The target was a DUF47 family protein from the Asgard group of archaea. Its binding site spanned helices and adjoining loops, with a stretch of leucine and tyrosine side chains bordered by charged residues.

Target sequence: MSSEDKSPSYLTDTILHCSILVCDTMVRMADLVTLTLLYHPGMEERTTKIEQLYENVINFIDDITSTIYQPEDRMELSINQYDPIFTHLKNVSKLMVDLIALLSQEHLTMHLQTMEYFYNLNTAILTCINVLNQLVHAELSDIQSFDRTQITALEMGAHELYRLLLKELPGSANEWQHAFTLYLVGEKMSAIVFHCCEAGKKIYAARFASIGLGEDS

The starting design was a 63-residue minibinder that met the site with two helices: MSEKEKKLEKIEEDLYQYLKKQQPTADDEELRRAARPLAERVMPIMESEERLEKGEKGKKGKK

Backbone model:
């Protein structure tokens, strides 16, 4: 806010605020994906809504990118650290839009056991996005107690679920076009977890580095 | 019967009917057992989205 706040800590706080807005929006988008997977009434309204939320994510990131790229502020370091984070978050958001479009196809059928693989992948997505949200909302003192092995466990668990789903898919649907659509759904779900976990690792590293700046000696 | 329990039962019935359309030869007891936990996941998400939409309509009305 003041000119003395253009320091690295001000820039970090500004980028963190954008990350909060993006992650809050992504939690809501993930909830819409979950509803579309589980509960089909209202799918058309959810498709419109998630596209709106995606636009909000893009606008938040574009606004902060324009602010960071001011030449007189010498913000190169912050862009180099956070640009990959925002790229991952944009990918997550776009994949969720694409995922709802696939899930909204009216002829999608599958066996109950196959539905359980998708439910478990969706739980991994929700967990990953909520972990991201927790990381950006946490006080710095809470970052020290954050169990970062949680991120690796989520990534490994989702990869294993996707691998098992791929083995199940050839026999899981009544028709080839349904099997192909289910493959795309699984692929996008796996990609969402991957990008979330990559973003989480980078957000954690950035926030952990800030503990030294905020600590009282 | 509470309003929340009535809403939960409606979601549960919608889910059961959807699952039955997906798997018309499946055991009805299995589909019923699956429907309740799914409804319990769905209802709080729907309520959260309803609250957020009310906030958006309030902001839209101010604009």
């Amino acid at each position: 806010m003041s000119s003395e706040d253009k320091s690295p800590s001000y820039l970090t706080d500004t980028i963190l605020h954008c990350s909060i807005l993006v992650c809050d929006t992504m939690v809501r988008m993930a909830d819409l994906v979950t509803l579309t997977l589980l509960y089909h009434p209202g799918m058309e309204e959810r498709t419109t809504k998630i596209e709106q939320l995606y636009e909000n994510v893009i606008n938040f990131i574009d606004d902060i990118t324009s602010t960071i790229y001011q030449p007189e502020d010498r913000m190169e370091l912050s862009i180099n650290q956070y640009d990959p984070i925002f790229t991952h978050l944009k990918n997550v958001s776009k994949l969720m839009v694409d995922l709802i479009a696939l899930l909204s196809q009216e002829h999608l059928t599958m066996h109950l056991q196959t539905m359980e693989y998708f439910y478990n992948l969706n739980t991994a997505i929700l967990t990953c996005i909520n972990v991201l949200n927790q990381l950006v909302h946490a006080e710095l003192s809470d970052i020290q107690s954050f169990d970062r092995t949680q991120i690796t466990a989520l990534e490994m668990g989702a990869h294993e679920l996707y691998r098992l789903l791929l083995k199940e898919l050839p026999g899981s649907a009544n028709e080839w076009q349904h099997a192909f659509t289910l493959y795309l759904v699984g692929e996008k779900m796996s990609a969402i977890v991957f990008h979330c976990c990559e973003a989480g690792k980078k957000i954690y590293a950035a926030r952990f580095a800030s503990i030294g700046l905020g600590e009282d000696s | 019967m509470s309003e929340k329990e009535k809403k939960l039962e409606k979601i549960e019935e919608d889910l059961y009917q959807y699952l039955k359309k997906q798997q018309p030869t499946a055991d009805d007891e299995e589909l019923r057992r699956a429907a309740r936990p799914l409804a319990e996941r769905v209802m709080p998400i729907m309520e959260s989205e309803e609250r957020l939409e009310k906030g958006e309509k309030g902001k839209k009305g101010k604009k």

All structures and outcomes described here were predicted by computation, and none was measured. Each mutant was made from and compared with the reference, meaning the best design up to that point.

The first mutant had leucine in place of Glu56, a residue on the binder's second helix that formed salt bridges with target Arg28 and Lys49. It ranked worse than the starting design. Leucine only grazed target Lys49, and although binder Glu53 picked up a salt bridge to that lysine, this apparently did not make up for losing an acid that served both positive charges.

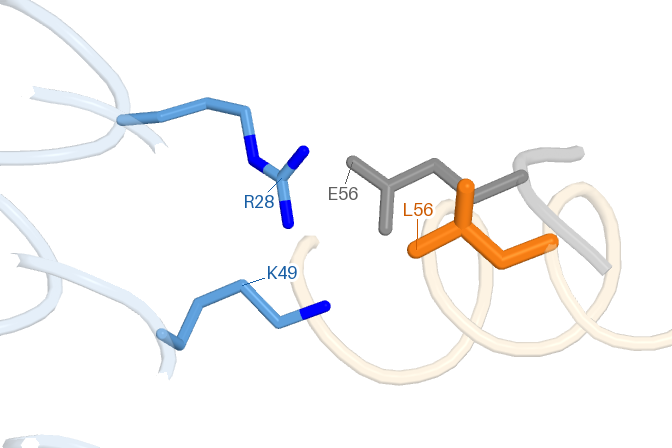
Leucine (orange) in place of binder Glu56 (gray), with target Arg28 and Lys49 in blue. Dashes in these pictures mark polar contacts in a single prediction; the discussion ignores those that don't recur across predictions.

Next came alanine in place of Glu30, which rested against target Leu112 from the other end of the same helix. Predicted affinity was about the same, and the mutation was not kept. Alanine made no lasting contact with the target, suggesting that the glutamate's contact had contributed little.

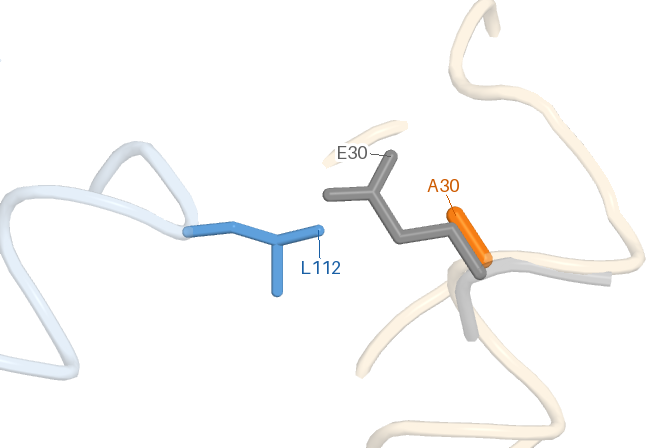
Alanine in place of binder Glu30, shown with target Leu112.

A double mutant combined tryptophan in place of Gln22 with tyrosine in place of Glu56. Gln22, on the first helix, had touched target Thr109 and hydrogen-bonded to the backbone of target Leu108 and Met110, while Glu56 had bridged target Arg28 and Lys49. The pair was predicted to weaken binding greatly. The binder could not be placed reliably, so there were no new contacts to interpret. Lost salt bridges and a bulky tryptophan beside the target loop were both plausible causes, but their shares could not be separated.

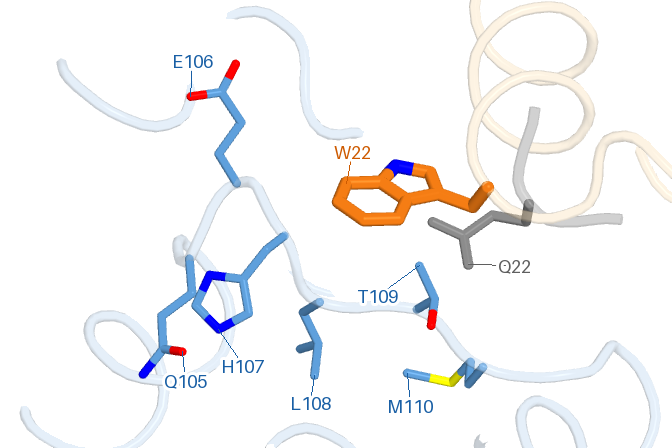
Tryptophan in place of binder Gln22, with the target stretch from Gln105 to Met110.

Still on the starting design, threonine was put in place of Leu38, a second-helix residue that leaned on target Tyr119. The predicted effect was positive, and this mutant became the reference. The threonine lay against the target's own Leu38, and several neighbors changed partners. Binder Leu19 moved from target Met115 to Leu112, binder Ala34 also reached that leucine, and binder Arg41 traded a hydrogen bond to target Thr123 for a salt bridge with target Glu116. The smaller side chain may have let the helices settle differently, so the gain need not have come from threonine's own contact.

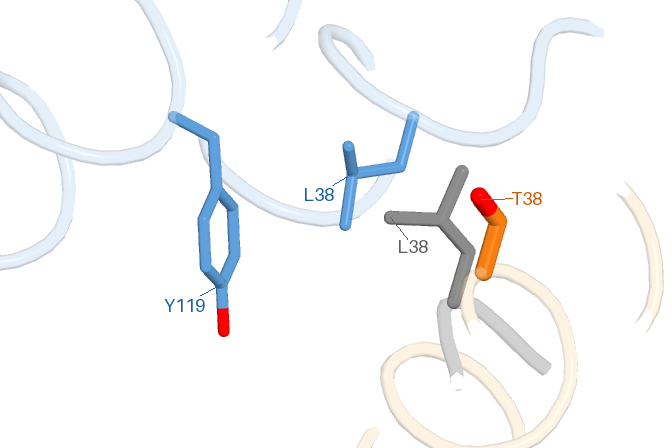
Threonine in place of binder Leu38, with the target's Leu38 and Tyr119.

With Thr38 carried forward, glutamate was tried in place of Gln22, which now touched target Thr109 and hydrogen-bonded to the backbone of target Leu108. The ranking hardly moved, and the reference stayed. Glutamate kept the Thr109 contact but lost the hydrogen bond, as might be expected of a side chain without glutamine's amide donor. That bond seemed to be worth little.

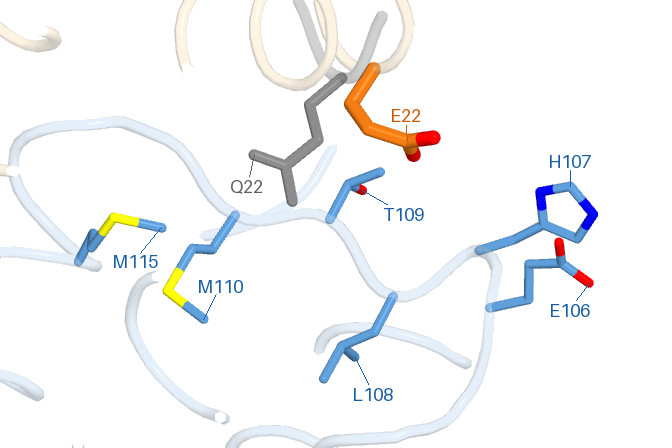
Glutamate in place of binder Gln22, among target residues including Leu108, Thr109 and Met110.

The following mutant had arginine in place of Leu52, which sat on the second helix against target Arg28. Predicted affinity was higher, and Arg52 joined Thr38 in the reference. The arginine still lay along target Arg28 and added a salt bridge with target Asp31, while binder Glu49 gained close contact with Arg28. Bringing two positive charges together usually carries a cost. Here the new salt bridge probably outweighed it, perhaps helped by the binder's acids around target Arg28.

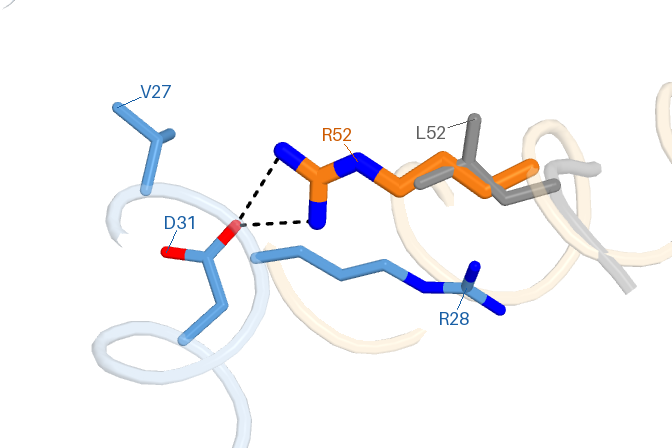
Arginine in place of binder Leu52, with target Val27, Arg28 and Asp31.

Glutamate in place of Gln22 was then tested on this new reference, where the glutamine touched only target Thr109. The predicted effect was neutral, and glutamine was retained. Glutamate made the same contact, consistent with two similarly shaped side chains doing the same modest job.

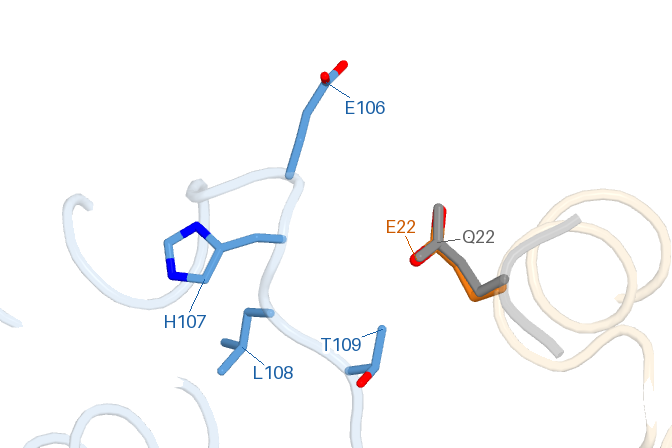
Glutamate in place of binder Gln22, beside target Glu106, His107, Leu108 and Thr109.

In the middle of the second helix, alanine went in place of Val42, which had nestled against target Leu38 and Tyr39. This mutant ranked level with the reference and was set aside. Alanine still reached target Leu38 but not Tyr39. Several other binder residues surrounded that tyrosine, which may explain why the loss was tolerated.

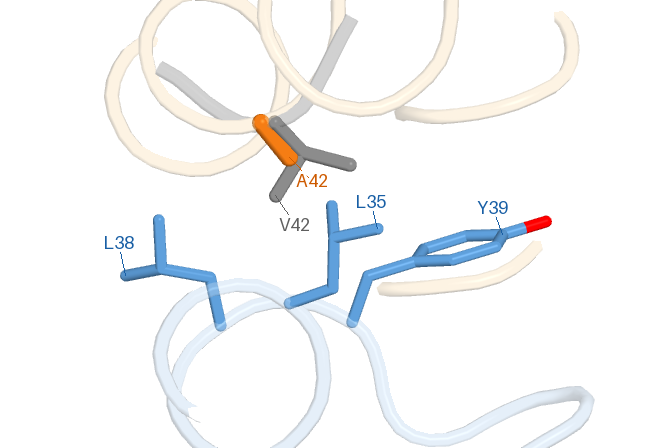
Alanine in place of binder Val42, with target Leu35, Leu38 and Tyr39.

One position earlier, isoleucine was put in place of Arg41, which paired with target Glu116 and lay against target Tyr119. The mutation was expected to reduce affinity. Isoleucine touched target Leu38 instead of either former partner, and binder Ala34 lost its contact with target Leu112. A short hydrophobic side chain apparently could not substitute for arginine's reach and charge.

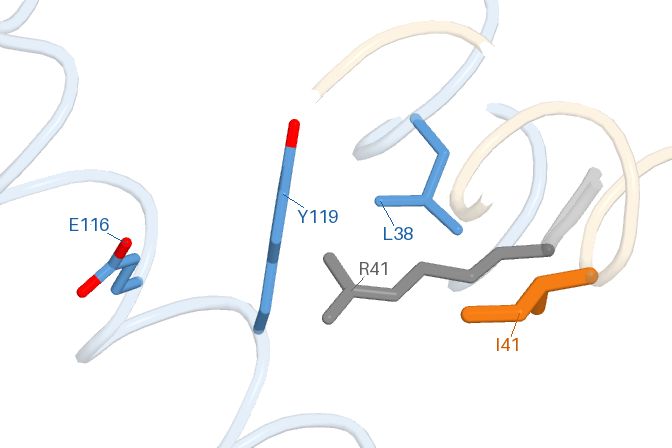
Isoleucine in place of binder Arg41, with target Leu38, Glu116 and Tyr119.

Another mutant carried leucine in place of Ile45, a second-helix residue seated on target Asp31, Thr34 and Leu35. Predicted affinity was essentially unchanged, so isoleucine stayed. Leucine met the same target residues, although binder Glu49 lost some of its contact with target Arg28. This spot seemed to accept either branching pattern in a hydrophobic side chain of that size.

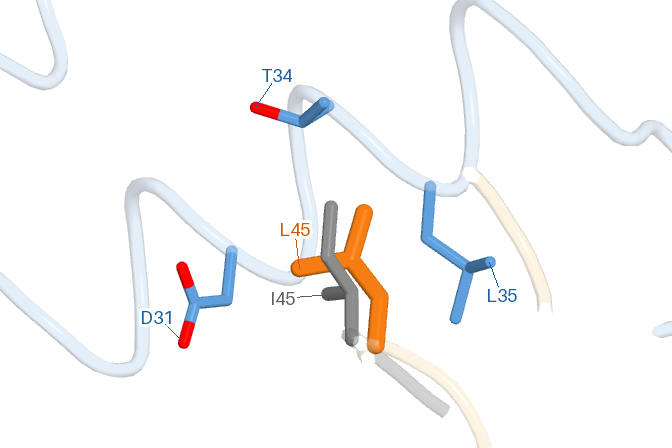
Leucine in place of binder Ile45, with target Asp31, Thr34 and Leu35.

Two mutations were then combined: glutamate in place of Gln22, which touched target Thr109, and alanine in place of Val42, which touched target Leu38 and Tyr39. Together they were predicted neither to strengthen nor to weaken binding, and the reference stood. Glu22 only brushed target His107, Leu108 and Thr109, and Ala42 kept just target Leu38. As with the single mutants, the contacts given up appeared dispensable.

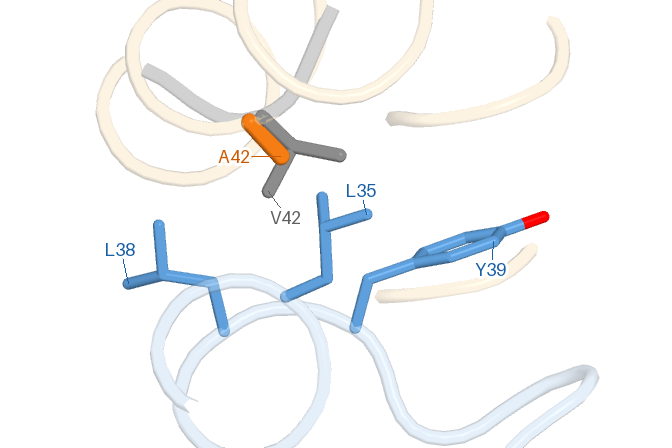
Alanine in place of binder Val42 in the double mutant, with target Leu35, Leu38 and Tyr39.

On the first helix, phenylalanine was tried in place of Leu15, one of the residues around target Tyr39. It ranked about the same and was not adopted. The ring contacted target Leu38 and Met115 instead of the tyrosine, probably exchanging one hydrophobic interaction for others of similar total value.

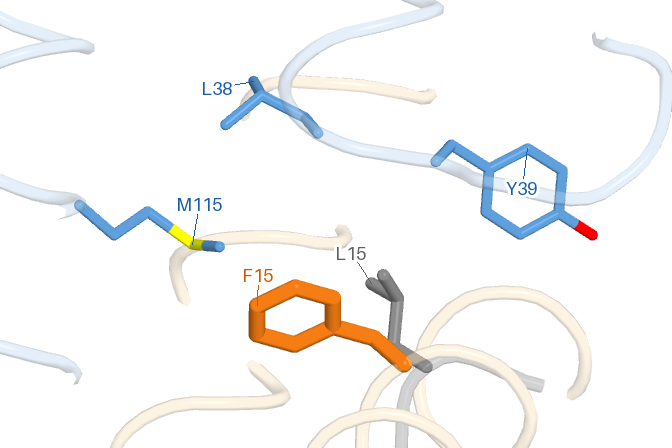
Phenylalanine in place of binder Leu15, with target Leu38, Tyr39 and Met115.

The next mutant had glutamate in place of Arg41, the partner of target Glu116 and Tyr119. Its predicted affinity was lower. Like isoleucine before it, glutamate touched only target Leu38, and binder Ala34 again came away from target Leu112. Repulsion from target Glu116 may have contributed, but since an uncharged replacement also ranked worse, losing arginine's interactions was the simpler explanation for both.

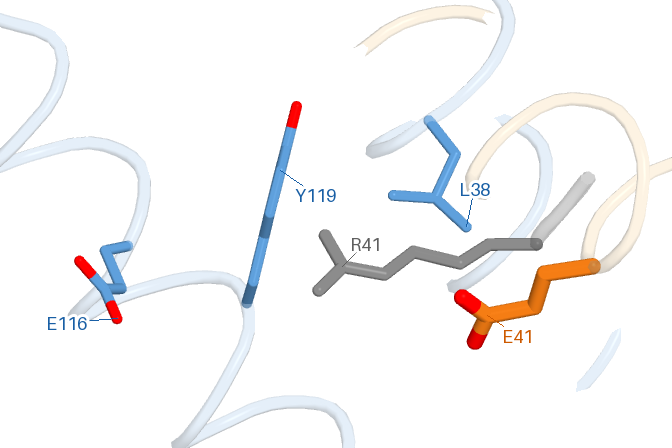
Glutamate in place of binder Arg41, with target Leu38, Glu116 and Tyr119.

Glutamate in place of Gln22 was also paired with serine in place of Pro37. The glutamine had touched target Thr109, while the proline, within the second helix, had no stable contact with the target. This mutant ranked better, and both mutations entered the reference alongside Thr38 and Arg52. Glu22 kept the Thr109 contact, Ser37 found no regular partner, and binder Tyr18 gained a hydrogen bond to the backbone of target Leu108.

Because Glu22 alone had been neutral on the same reference, the gain pointed to Ser37, either by itself or together with the glutamate. Contacts at the two mutated positions did not explain it. Proline lacks the backbone hydrogen that holds a helical turn together, so replacing it may have eased the helix into a better fit.

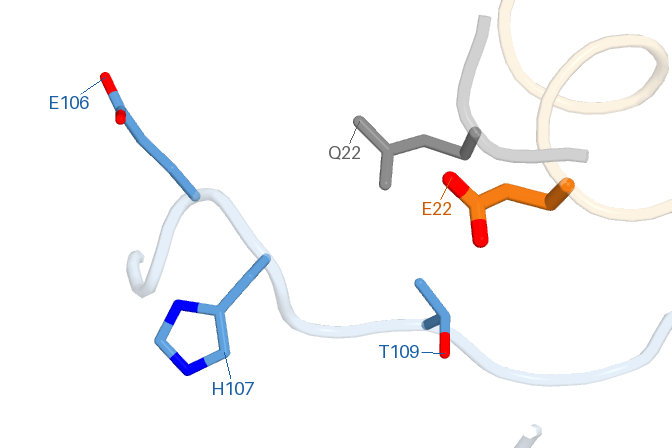
Glutamate in place of binder Gln22, with target Glu106, His107 and Thr109.

On that reference, serine was put in place of the binder's Glu49, a second-helix residue that formed a salt bridge with target Arg28 and lay against both Arg28 and Leu32. The predicted effect was negative. Serine made no persistent contact, presumably because it was too short and lacked the charge. Binder Arg52 no longer held its charge close to target Arg28, but any relief from that repulsion was evidently too small to compensate.

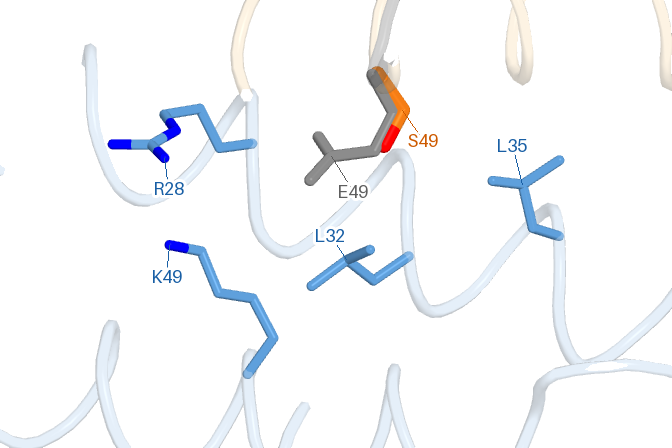
Serine in place of binder Glu49, with the target's Arg28, Leu32, Leu35 and Lys49.

Lysine in place of Glu49 altered the same partner of target Arg28 and Leu32. This mutant ranked far worse, and glutamate remained. No reliable bound arrangement emerged, so the reason could only be inferred. Lysine would both remove the salt bridge and add a positive charge near target Arg28 and binder Arg52, which would fit a larger penalty than serine's.

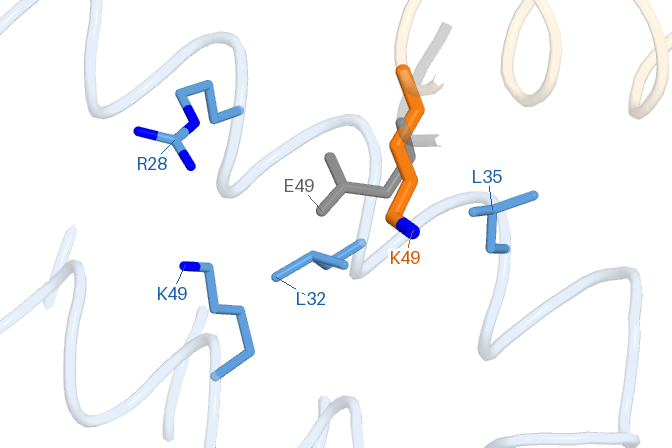
Lysine in place of binder Glu49, with the target's Arg28, Leu32, Leu35 and Lys49.

In the loop between the binder's helices, aspartate went in place of Gln23, which by then only skimmed target Met110, His111 and Leu112. Affinity was expected to stay much the same, and the mutation was not carried forward. Aspartate had no consistent contact with the target, but there had probably been little to lose.

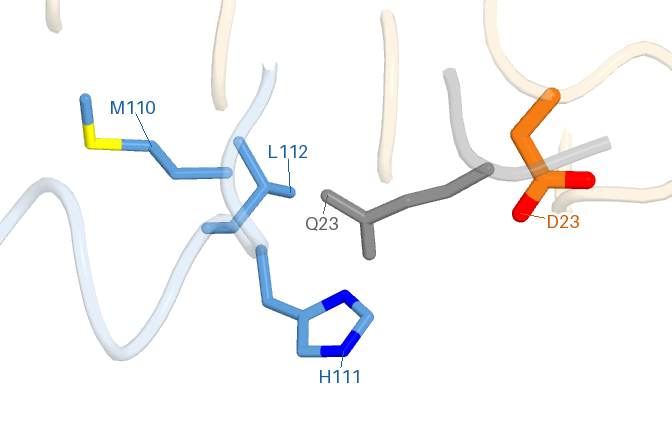
Aspartate in place of binder Gln23, with target Met110, His111 and Leu112.

Aspartate was also tried in place of Glu50, a second-helix residue with no regular target partner. The mutant ranked on a par with the reference and did not replace it. Aspartate likewise stayed out of the interface, and a new contact between binder Met46 and target Leu35 brought no evident benefit.

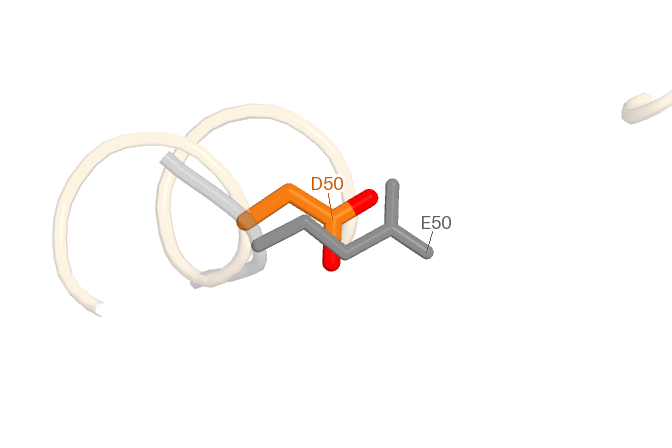
Aspartate in place of binder Glu50, with no target residue near enough to be drawn.

The best design overall therefore carried glutamate in place of Gln22, serine in place of Pro37, threonine in place of Leu38 and arginine in place of Leu52. It ranked far better than the starting design, and its interface was predicted with confidence.

Final sequence: MSEKEKKLEKIEEDLYQYLKKEQPTADDEELRRAARSTAERVMPIMESEERREKGEKGKKGKK

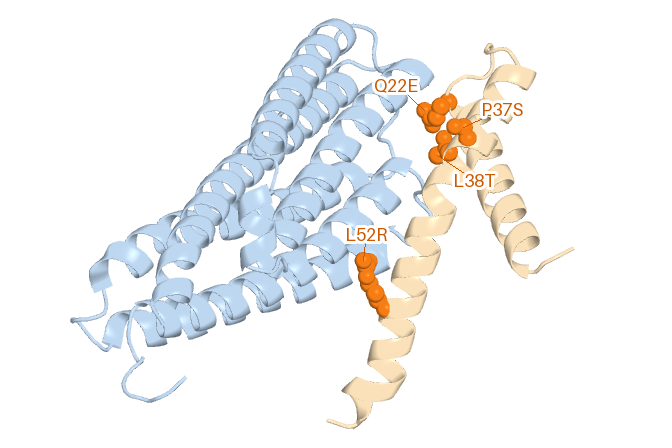
The whole final complex, with the target in pale blue, the binder in pale orange and the side chains that differ from the start as orange spheres.

Taken together, the predictions favored a binder that matched the charges on both sides of the target's hydrophobic patch. On one side, that meant glutamates at binder positions 49 and 56 facing target Arg28, the latter also reaching target Lys49, and an arginine at position 52 for target Asp31. On the other, it meant an arginine at position 41 for target Glu116 and Tyr119. The smaller threonine was preferred to leucine at binder position 38, and serine to proline at position 37, at least alongside Glu22.

In the final model, binder Ile11, Leu15, Val42, Ile45 and Met46 supplied hydrophobic cover for target Leu35, Leu38 and Tyr39, while binder Leu19 and Ala34 covered target Leu112. Binder Asp14 and Tyr18 added hydrogen bonds, though neither was tested by mutation. The substitutions tried at positions 15, 23, 30, 42, 45 and 50 made little difference. What the predictions disfavored was removing the charge at binder position 41, 49 or 56 or reversing it at 41 or 49, and among single mutations, above all a lysine at position 49 facing target Arg28.